# Point mutations in a minibinder against a Xanthomonas DUF4279 protein

The target was a DUF4279 domain-containing protein from Xanthomonas.

Target sequence: MTEDSYKISLRIWHPTSSSSTIVDEVGLKSNFLQSVGDRRKNPNGNELDGFYKQSYCTFSIAEKVCGCFVDGLNSALPLLKEKRDYFSQVRREGGRLDLFVGVFVESSSGFILKYVDMGALADLGIDLSVEFYI

Starting binder sequence: MKEVYWKNLEDMEKTIYAAAKPLQLGESIIVYRDSKKGKEVYAKKEADGILTLTVDINTKDKKEVKAYDFKDIDSLIKKVKEIINS

The predicted pose of the binder on its target:
Amino acid sequence: MTEDSYKISLRIWHPTSSSSTIVDEVGLKSNFLQSVGDRRKNPNGNELDGFYKQSYCTFSIAEKVCGCFVDGLNSALPLLKEKRDYFSQVRREGGRLDLFVGVFVESSSGFILKYVDMGALADLGIDLSVEFYI
Amino acid sequence: MKEVYWKNLEDMEKTIYAAAKPLQLGESIIVYRDSKKGKEVYAKKEADGILTLTVDINTKDKKEVKAYDFKDIDSLIKKVKEIINS
Repeated sequence: MTEDSYKISLRIWHPTSSSSTIVDEVGLKSNFLQSVGDRRKNPNGNELDGFYKQSYCTFSIAEKVCGCFVDGLNSALPLLKEKRDYFSQVRREGGRLDLFVGVFVESSSGFILKYVDMGALADLGIDLSVEFYI
Repeated sequence: MKEVYWKNLEDMEKTIYAAAKPLQLGESIIVYRDSKKGKEVYAKKEADGILTLTVDINTKDKKEVKAYDFKDIDSLIKKVKEIINS
């Protein structure tokens, strides 16, 4: 029997902190790193005119797991709470954060995001971004 | 890195749109390759959501990269059509 699966990433945009600083503070497996002030490059590595105006870093929370993403979110919350002070610092410095959830849909289904989970995300100052792949 | 293939100009718009629409921030695709001209064309969705189209030309006599930024996919596709016809 096939069921839905999902992936979850923490995404951070920062106007002034380098990608190496963000990686050190977050301490999770990174997927994509781009540092403010670096020269822009095309996908083939060739230099373009201009410099990145912000860092953009993504970190793996769940790598394609079978089931409902709410379970993955709940499992990740204790880890994210350990970083609360850093996330607040990011926002104070003009950055932003979210959790990106990609859902691979196999059949008609739904989920319940309980108000306790919504409250935990709000306390952390993290948006939830969900995309469905059919 | 995913490469898109299309048969003709009518097919091009639909194919590129379908591949670019679900791009995640930071992801890229190859939208066109011409071995005879040494030309490769990439589309990337930047961290701020801007779409960057880059044209790499690499021949014995010439190496260059040109870049164009767009706010939407349709504008990017219009530029691809211009590049193909040049």

All structures and effects on binding were computed from models of the complex, and none was measured.

## Trial 1: Y42D

Binder Y42, in strand 2, rested against target loop residues P43 and N44. Replacing it with aspartate was predicted to be strongly deleterious, so the starting design remained the reference, the best design so far and the basis for the next mutation.

D42 still met P43 but no longer packed against N44, and binder A47 lost its contacts with target W13 and Y56. New hydrogen bonds, from binder E40 to target N44 and from binder K44 to the backbone of target K41, did not compensate. A small, charged group probably could not reproduce the fit of the tyrosine ring.

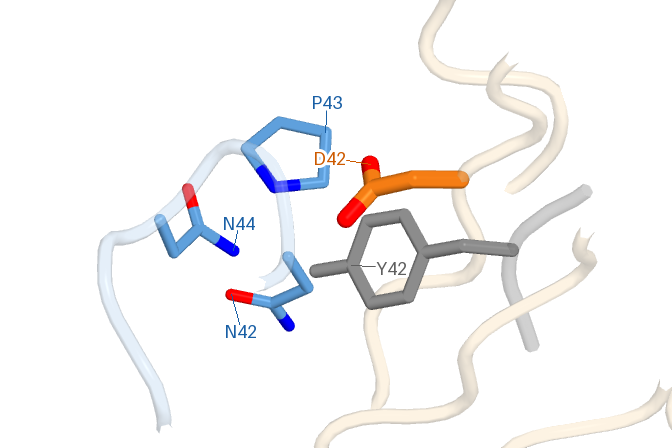
Y42D beside target N42, P43 and N44, with the old side chain gray, the new one orange and target residues blue. These views use one predicted model apiece and draw its polar contacts as dashes; a bond that most other predictions lack is treated as absent in the text.

## Trial 2: K44H

Histidine replaced binder K44, a strand 2 residue that grazed target F32, Q34, K41 and Y52. The variant was a poorer predicted binder and was set aside.

H44 settled against target P43, and new polar contacts appeared elsewhere, including a salt bridge from binder E27 to target K7. However, binder A47 parted from target W13 and Y56, and binder A67 from target L48. The shorter, stiffer side chain may have shifted how the binder sat.

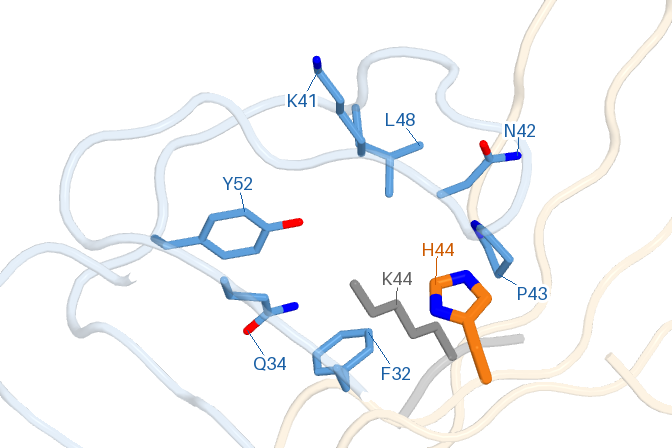
K44H among target F32, Q34, K41, N42, P43, L48 and Y52.

## Trial 3: T54E

Binder T54, in strand 3, lay against target N42 and L48. Mutation to glutamate was expected to hurt binding severely, and threonine was retained. The variant could not be placed reliably on the target, so its contacts were unknown. A long, charged side chain plausibly did not fit the space that threonine occupied.

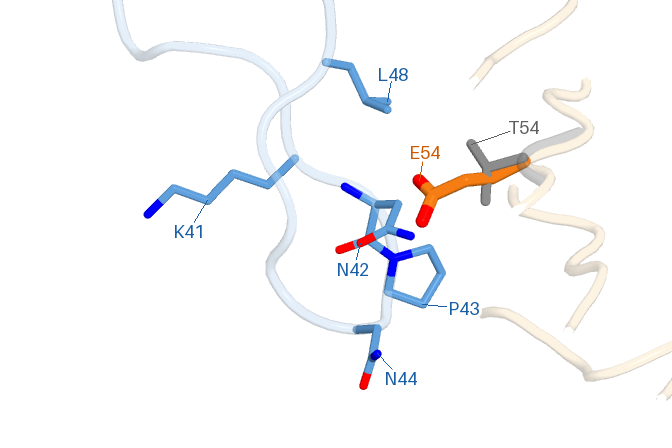
T54E overlaid on the reference pose, with target K41, N42, P43, N44 and L48.

## Trial 4: D56N

Further along strand 3, binder D56 hydrogen-bonded to target N42 and N46. Changing it to asparagine was predicted to diminish binding greatly, and the reference stood.

No dependable arrangement of the complex emerged. Asparagine resembles aspartate in shape, but it lacks the charge and exchanges an acceptor oxygen for a donor group. The target's asparagines may therefore have needed a carboxylate to accept their hydrogen bonds.

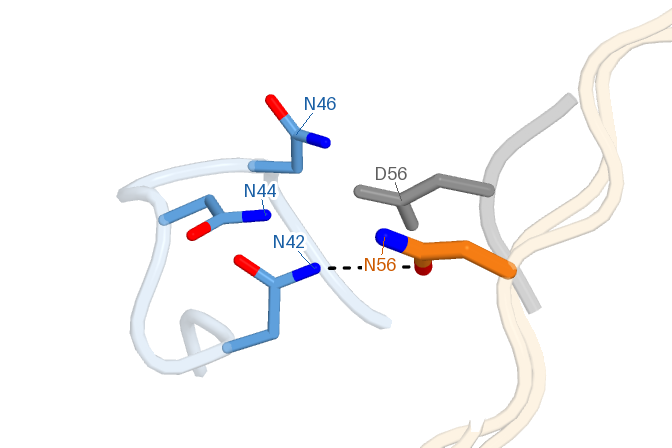
D56N with target N42, N44 and N46.

## Trial 5: Q24M

Binder loop residue Q24 touched target F100 and formed a hydrogen bond with target Y133. Methionine in its place was predicted to be highly damaging and was not kept. M24 packed against target K7 and F100, without the hydrogen bond. A long, nonpolar side chain may have been ill suited to a site bordering charged K7, although the contacts did not establish the cause.

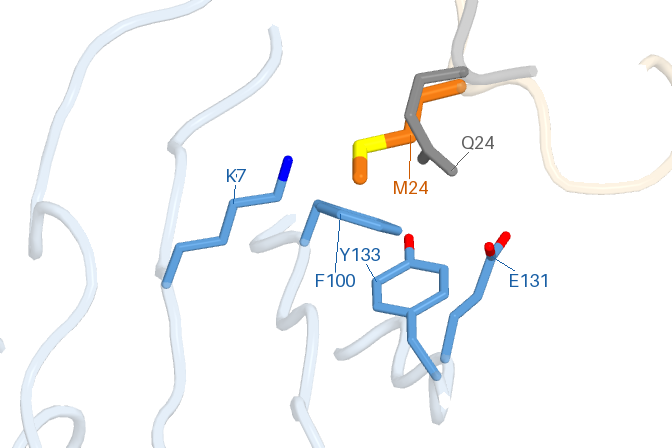
Q24M near target K7, F100, E131 and Y133.

## Trial 6: Q24G

Glycine at binder position 24 removed the glutamine side chain that reached target F100 and Y133. The predicted effect was neutral, leaving the reference unchanged. G24 made no persistent contact with the target. The glutamine's interactions thus appeared dispensable, suggesting that methionine had suffered more from what it introduced than from the missing hydrogen bond.

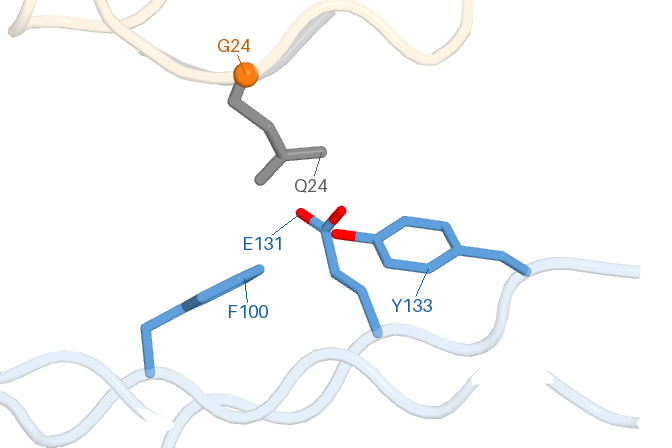
Q24G near target F100, E131 and Y133.

## Trial 7: L25K

Binder L25, in the same loop, leaned on the aromatic target residues W13 and Y56. Mutation to lysine was predicted to boost binding, and this variant became the reference.

K25 no longer packed against W13, but it stayed against Y56 and gained a backbone hydrogen bond to it. Lysine's methylene groups can stand in for part of a leucine, and the new bond may have seated the loop better. Its positive charge lay near target R11 and R96, however, so charge complementarity did not explain the gain.

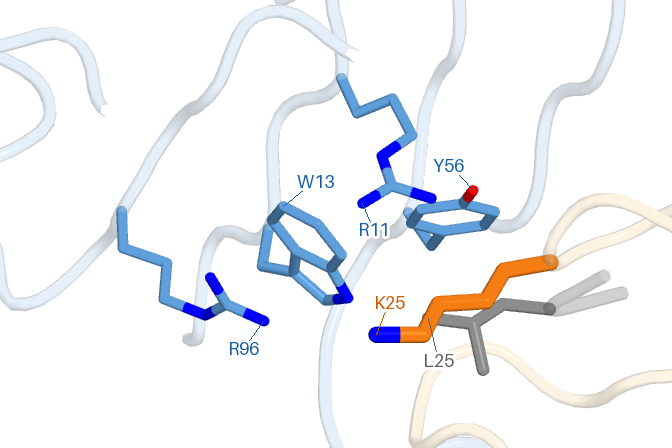
L25K with target R11, W13, Y56 and R96.

## Trial 8: T54K

In the new reference, binder T54 hydrogen-bonded to target N42 and nestled against both N42 and L48. Substituting lysine gave a far poorer predicted binder, which was discarded. As with glutamate, the modelled binding mode was too uncertain to interpret. Since both charges fared badly, excess length or the burial of a charged group seemed a likelier cause than the sign of the charge.

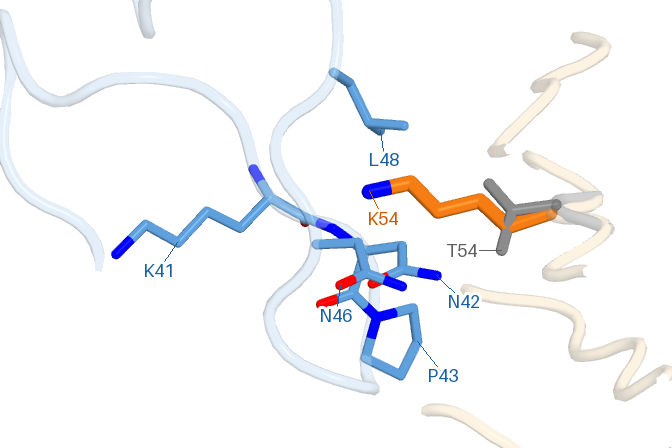
T54K overlaid on the reference pose, with target K41, N42, P43, N46 and L48.

## Trial 9: V65H

Binder V65, in strand 4, contacted target N46 and L48. Histidine here was predicted to be deleterious, so valine stayed. H65 kept the contact with N46 but lost the packing against L48. Its ring may have been too bulky to sit well beside this stretch of the target loop.

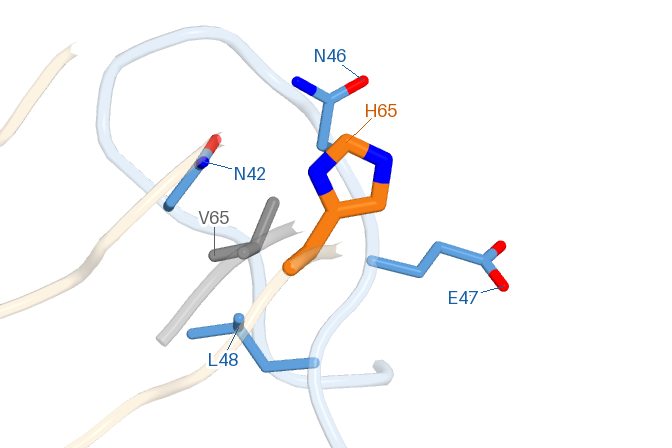
V65H beside target N42, N46, E47 and L48.

## Trial 10: A67I

Isoleucine replaced binder A67, a strand 4 residue in only light contact with target L48. The mutation was expected to hurt binding considerably and was dropped. Despite its larger hydrophobic surface, I67 merely brushed target R40 and L48. These contacts did not account for so large a penalty, though the branched side chain may have been hard to accommodate.

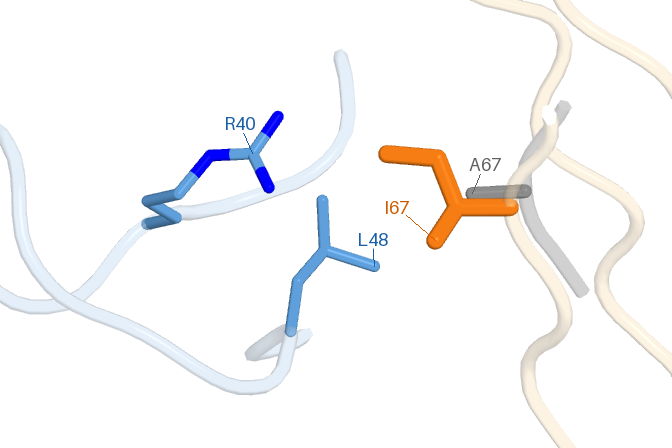
A67I with target R40 and L48.

## Trial 11: E27D

Binder E27, in strand 1, made a glancing contact with target K7. Shortening it to aspartate was predicted to be tolerated, with no clear gain, and the reference kept glutamate. D27 had no lasting partner on the target, which suggested that the marginal contact with K7 had contributed little.

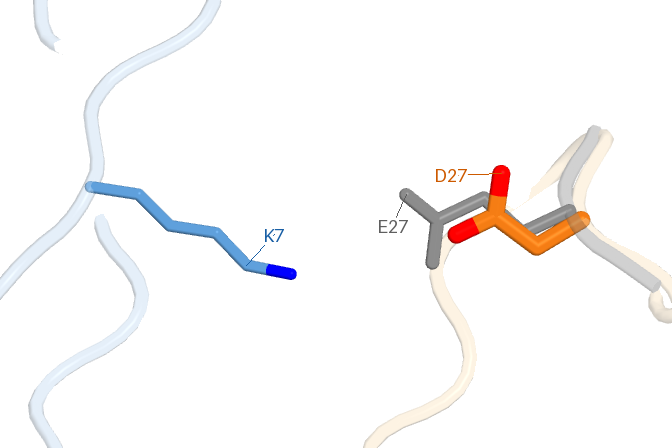
E27D with target K7.

## Trial 12: V65T

Binder V65, still resting on target N46 and L48, was changed to threonine. This mutation was predicted to be advantageous and joined L25K in the reference.

T65 only skimmed target N42, N46, E47 and L48, while elsewhere binder Q24 gained packing against target R11. Threonine keeps valine's compact, branched shape but swaps a methyl for a hydroxyl. That may have suited the largely polar loop without the bulk of histidine, although no new hydrogen bond appeared to support the idea.

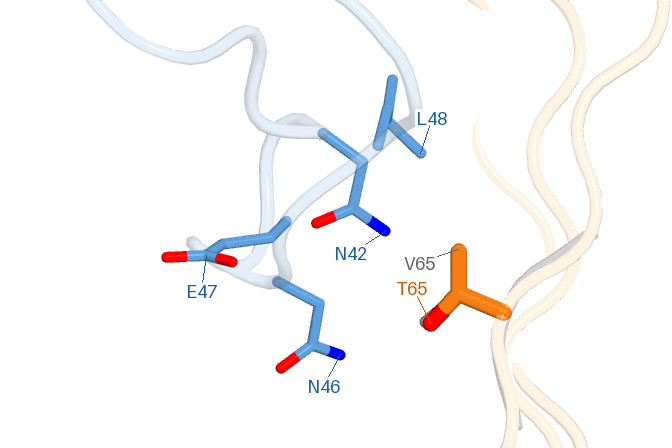
V65T beside target N42, N46, E47 and L48.

## Trial 13: D56M

Binder D56 now formed hydrogen bonds with target N42, N44 and N46. Exchanging it for methionine was predicted to diminish binding sharply, and aspartate was retained.

M56 simply lay against N44. Nearby, binder T54 lost its hydrogen bond to target N42 and its packing against target L48, which binder A67 now contacted. A nonpolar side chain apparently could not sustain the polar network, and the disturbance seemed to spread along the strand.

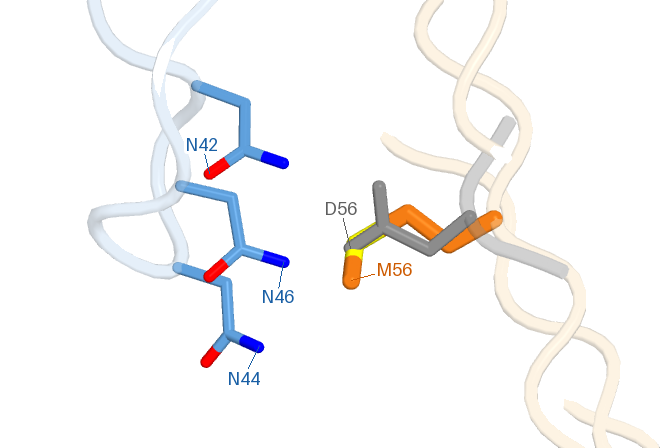
D56M with target N42, N44 and N46.

## Trial 14: Y42W

Tryptophan replaced binder Y42, whose ring covered target P43 and N44. The result was a much poorer predicted binder, so the reference did not change.

W42 touched the same residues, but binder M1 left target P43 and binder T54 lost its hydrogen bond to target N42. Contacts gained by binder E40, T65 and A67 did not offset this. Together with Y42D, the trial suggested that the site favored tyrosine's particular size and shape, and that an aromatic ring alone was not enough.

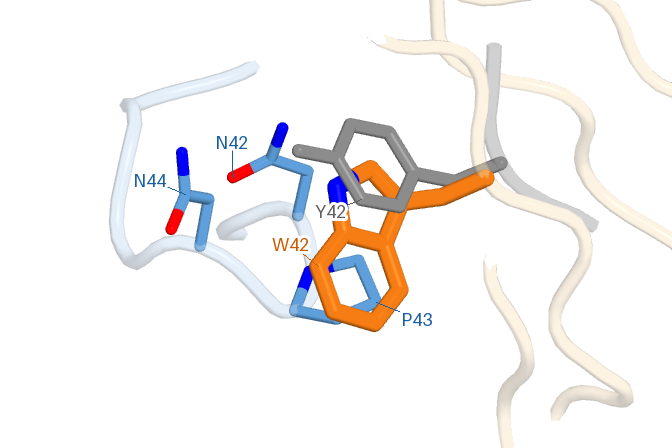
Y42W beside target N42, P43 and N44.

## Trial 15: Q24A

Binder Q24, by this stage lying against target R11 and F100, was trimmed to alanine. The mutation was predicted to be neutral and was not carried forward. A24 kept the contact with F100 and gave up the one with R11. As with glycine, a small residue seemed sufficient, which also cast doubt on the R11 contact as the source of the V65T gain.

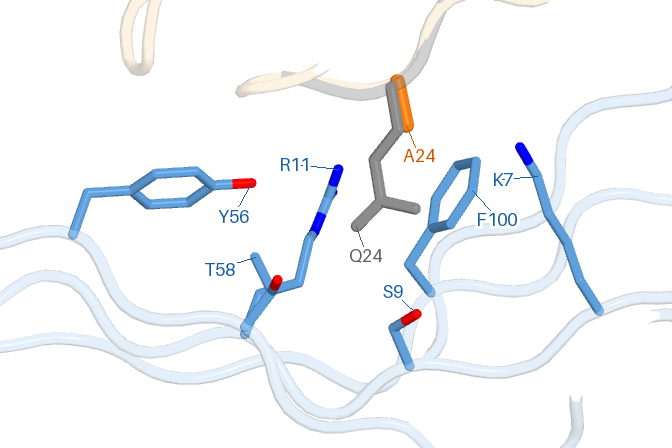
Q24A among target K7, S9, R11, Y56, T58 and F100.

## Trial 16: V31A

Binder V31, in strand 1, had no sustained contact with the target. Alanine was expected neither to help nor to hurt, and valine was kept. A31 likewise stayed clear of the target, the probable reason that the change mattered so little.

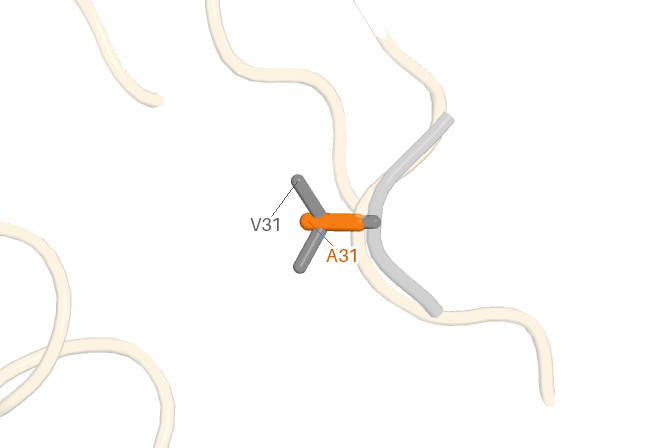
V31A, with no target residue close enough to be drawn.

## Trial 17: D56T

Threonine took the place of binder D56, the hydrogen-bonding partner of target N42, N44 and N46. The mutation was predicted to be damaging and was not adopted.

T56 bonded only to N42. Binder T54 lost its own hydrogen bond to that residue, while binder A67 gained contact with target L48. A hydroxyl could apparently do only part of the carboxylate's work.

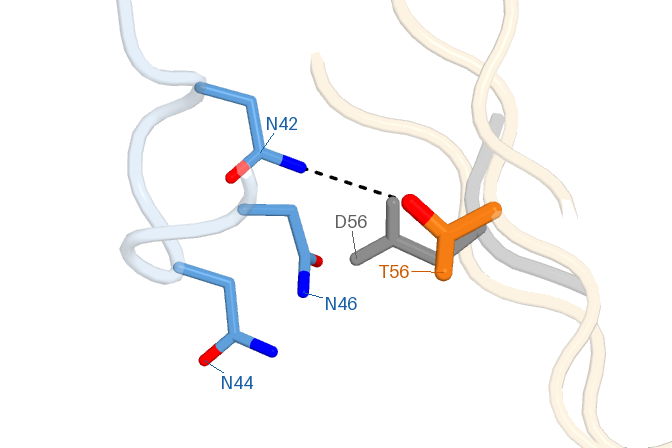
D56T with target N42, N44 and N46.

## The design carrying L25K and V65T

The best design overall combined L25K and V65T. It was a better predicted binder than the starting design, and its interface was modelled with confidence.

Final binder sequence: MKEVYWKNLEDMEKTIYAAAKPLQKGESIIVYRDSKKGKEVYAKKEADGILTLTVDINTKDKKETKAYDFKDIDSLIKKVKEIINS

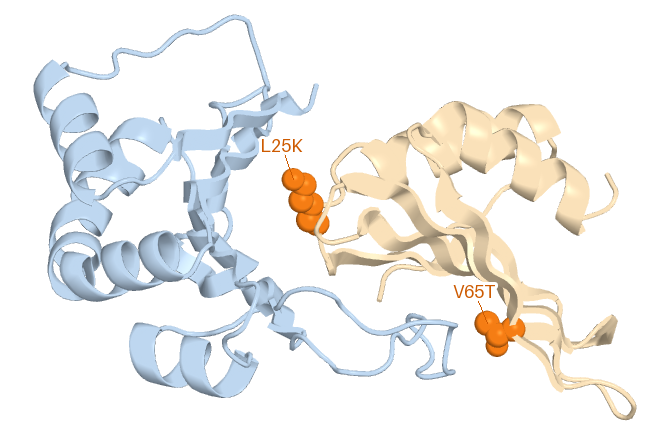
The final complex, with the target pale blue, the binder pale orange and the side chains changed by L25K and V65T as orange spheres.

## What the predictions favored

The predictions favored a close fit between the binder's strands and the target loop from R40 to L48. Binder position 56 called for aspartate, hydrogen-bonded to target N42, N44 and N46. Binder position 54 favored compact threonine against target N42 and L48, and position 42 favored tyrosine over target P43 and N44. At binder position 65, small, polar threonine was preferred to valine, while position 44 did better with lysine, which finally rested on target F32, than with histidine.

On the target's strands, lysine was preferred to leucine at binder position 25, where it combined packing and a backbone hydrogen bond with target Y56. Binder position 24 accepted glutamine, alanine or glycine, and positions 27 and 31 tolerated the shorter residues tried. Binder E46 formed a salt bridge with target R40, binder A47 engaged target W13 and Y56, binder M1 and S28 met target P43, and binder P22 met target Y133, but none of these was tested by mutation.

The predictions argued against long, charged side chains at binder position 54, aspartate or tryptophan at 42, methionine at 24, and added bulk at 65 or 67. They also disfavored every replacement tried for the carboxylate at 56, even one as similar in shape as asparagine.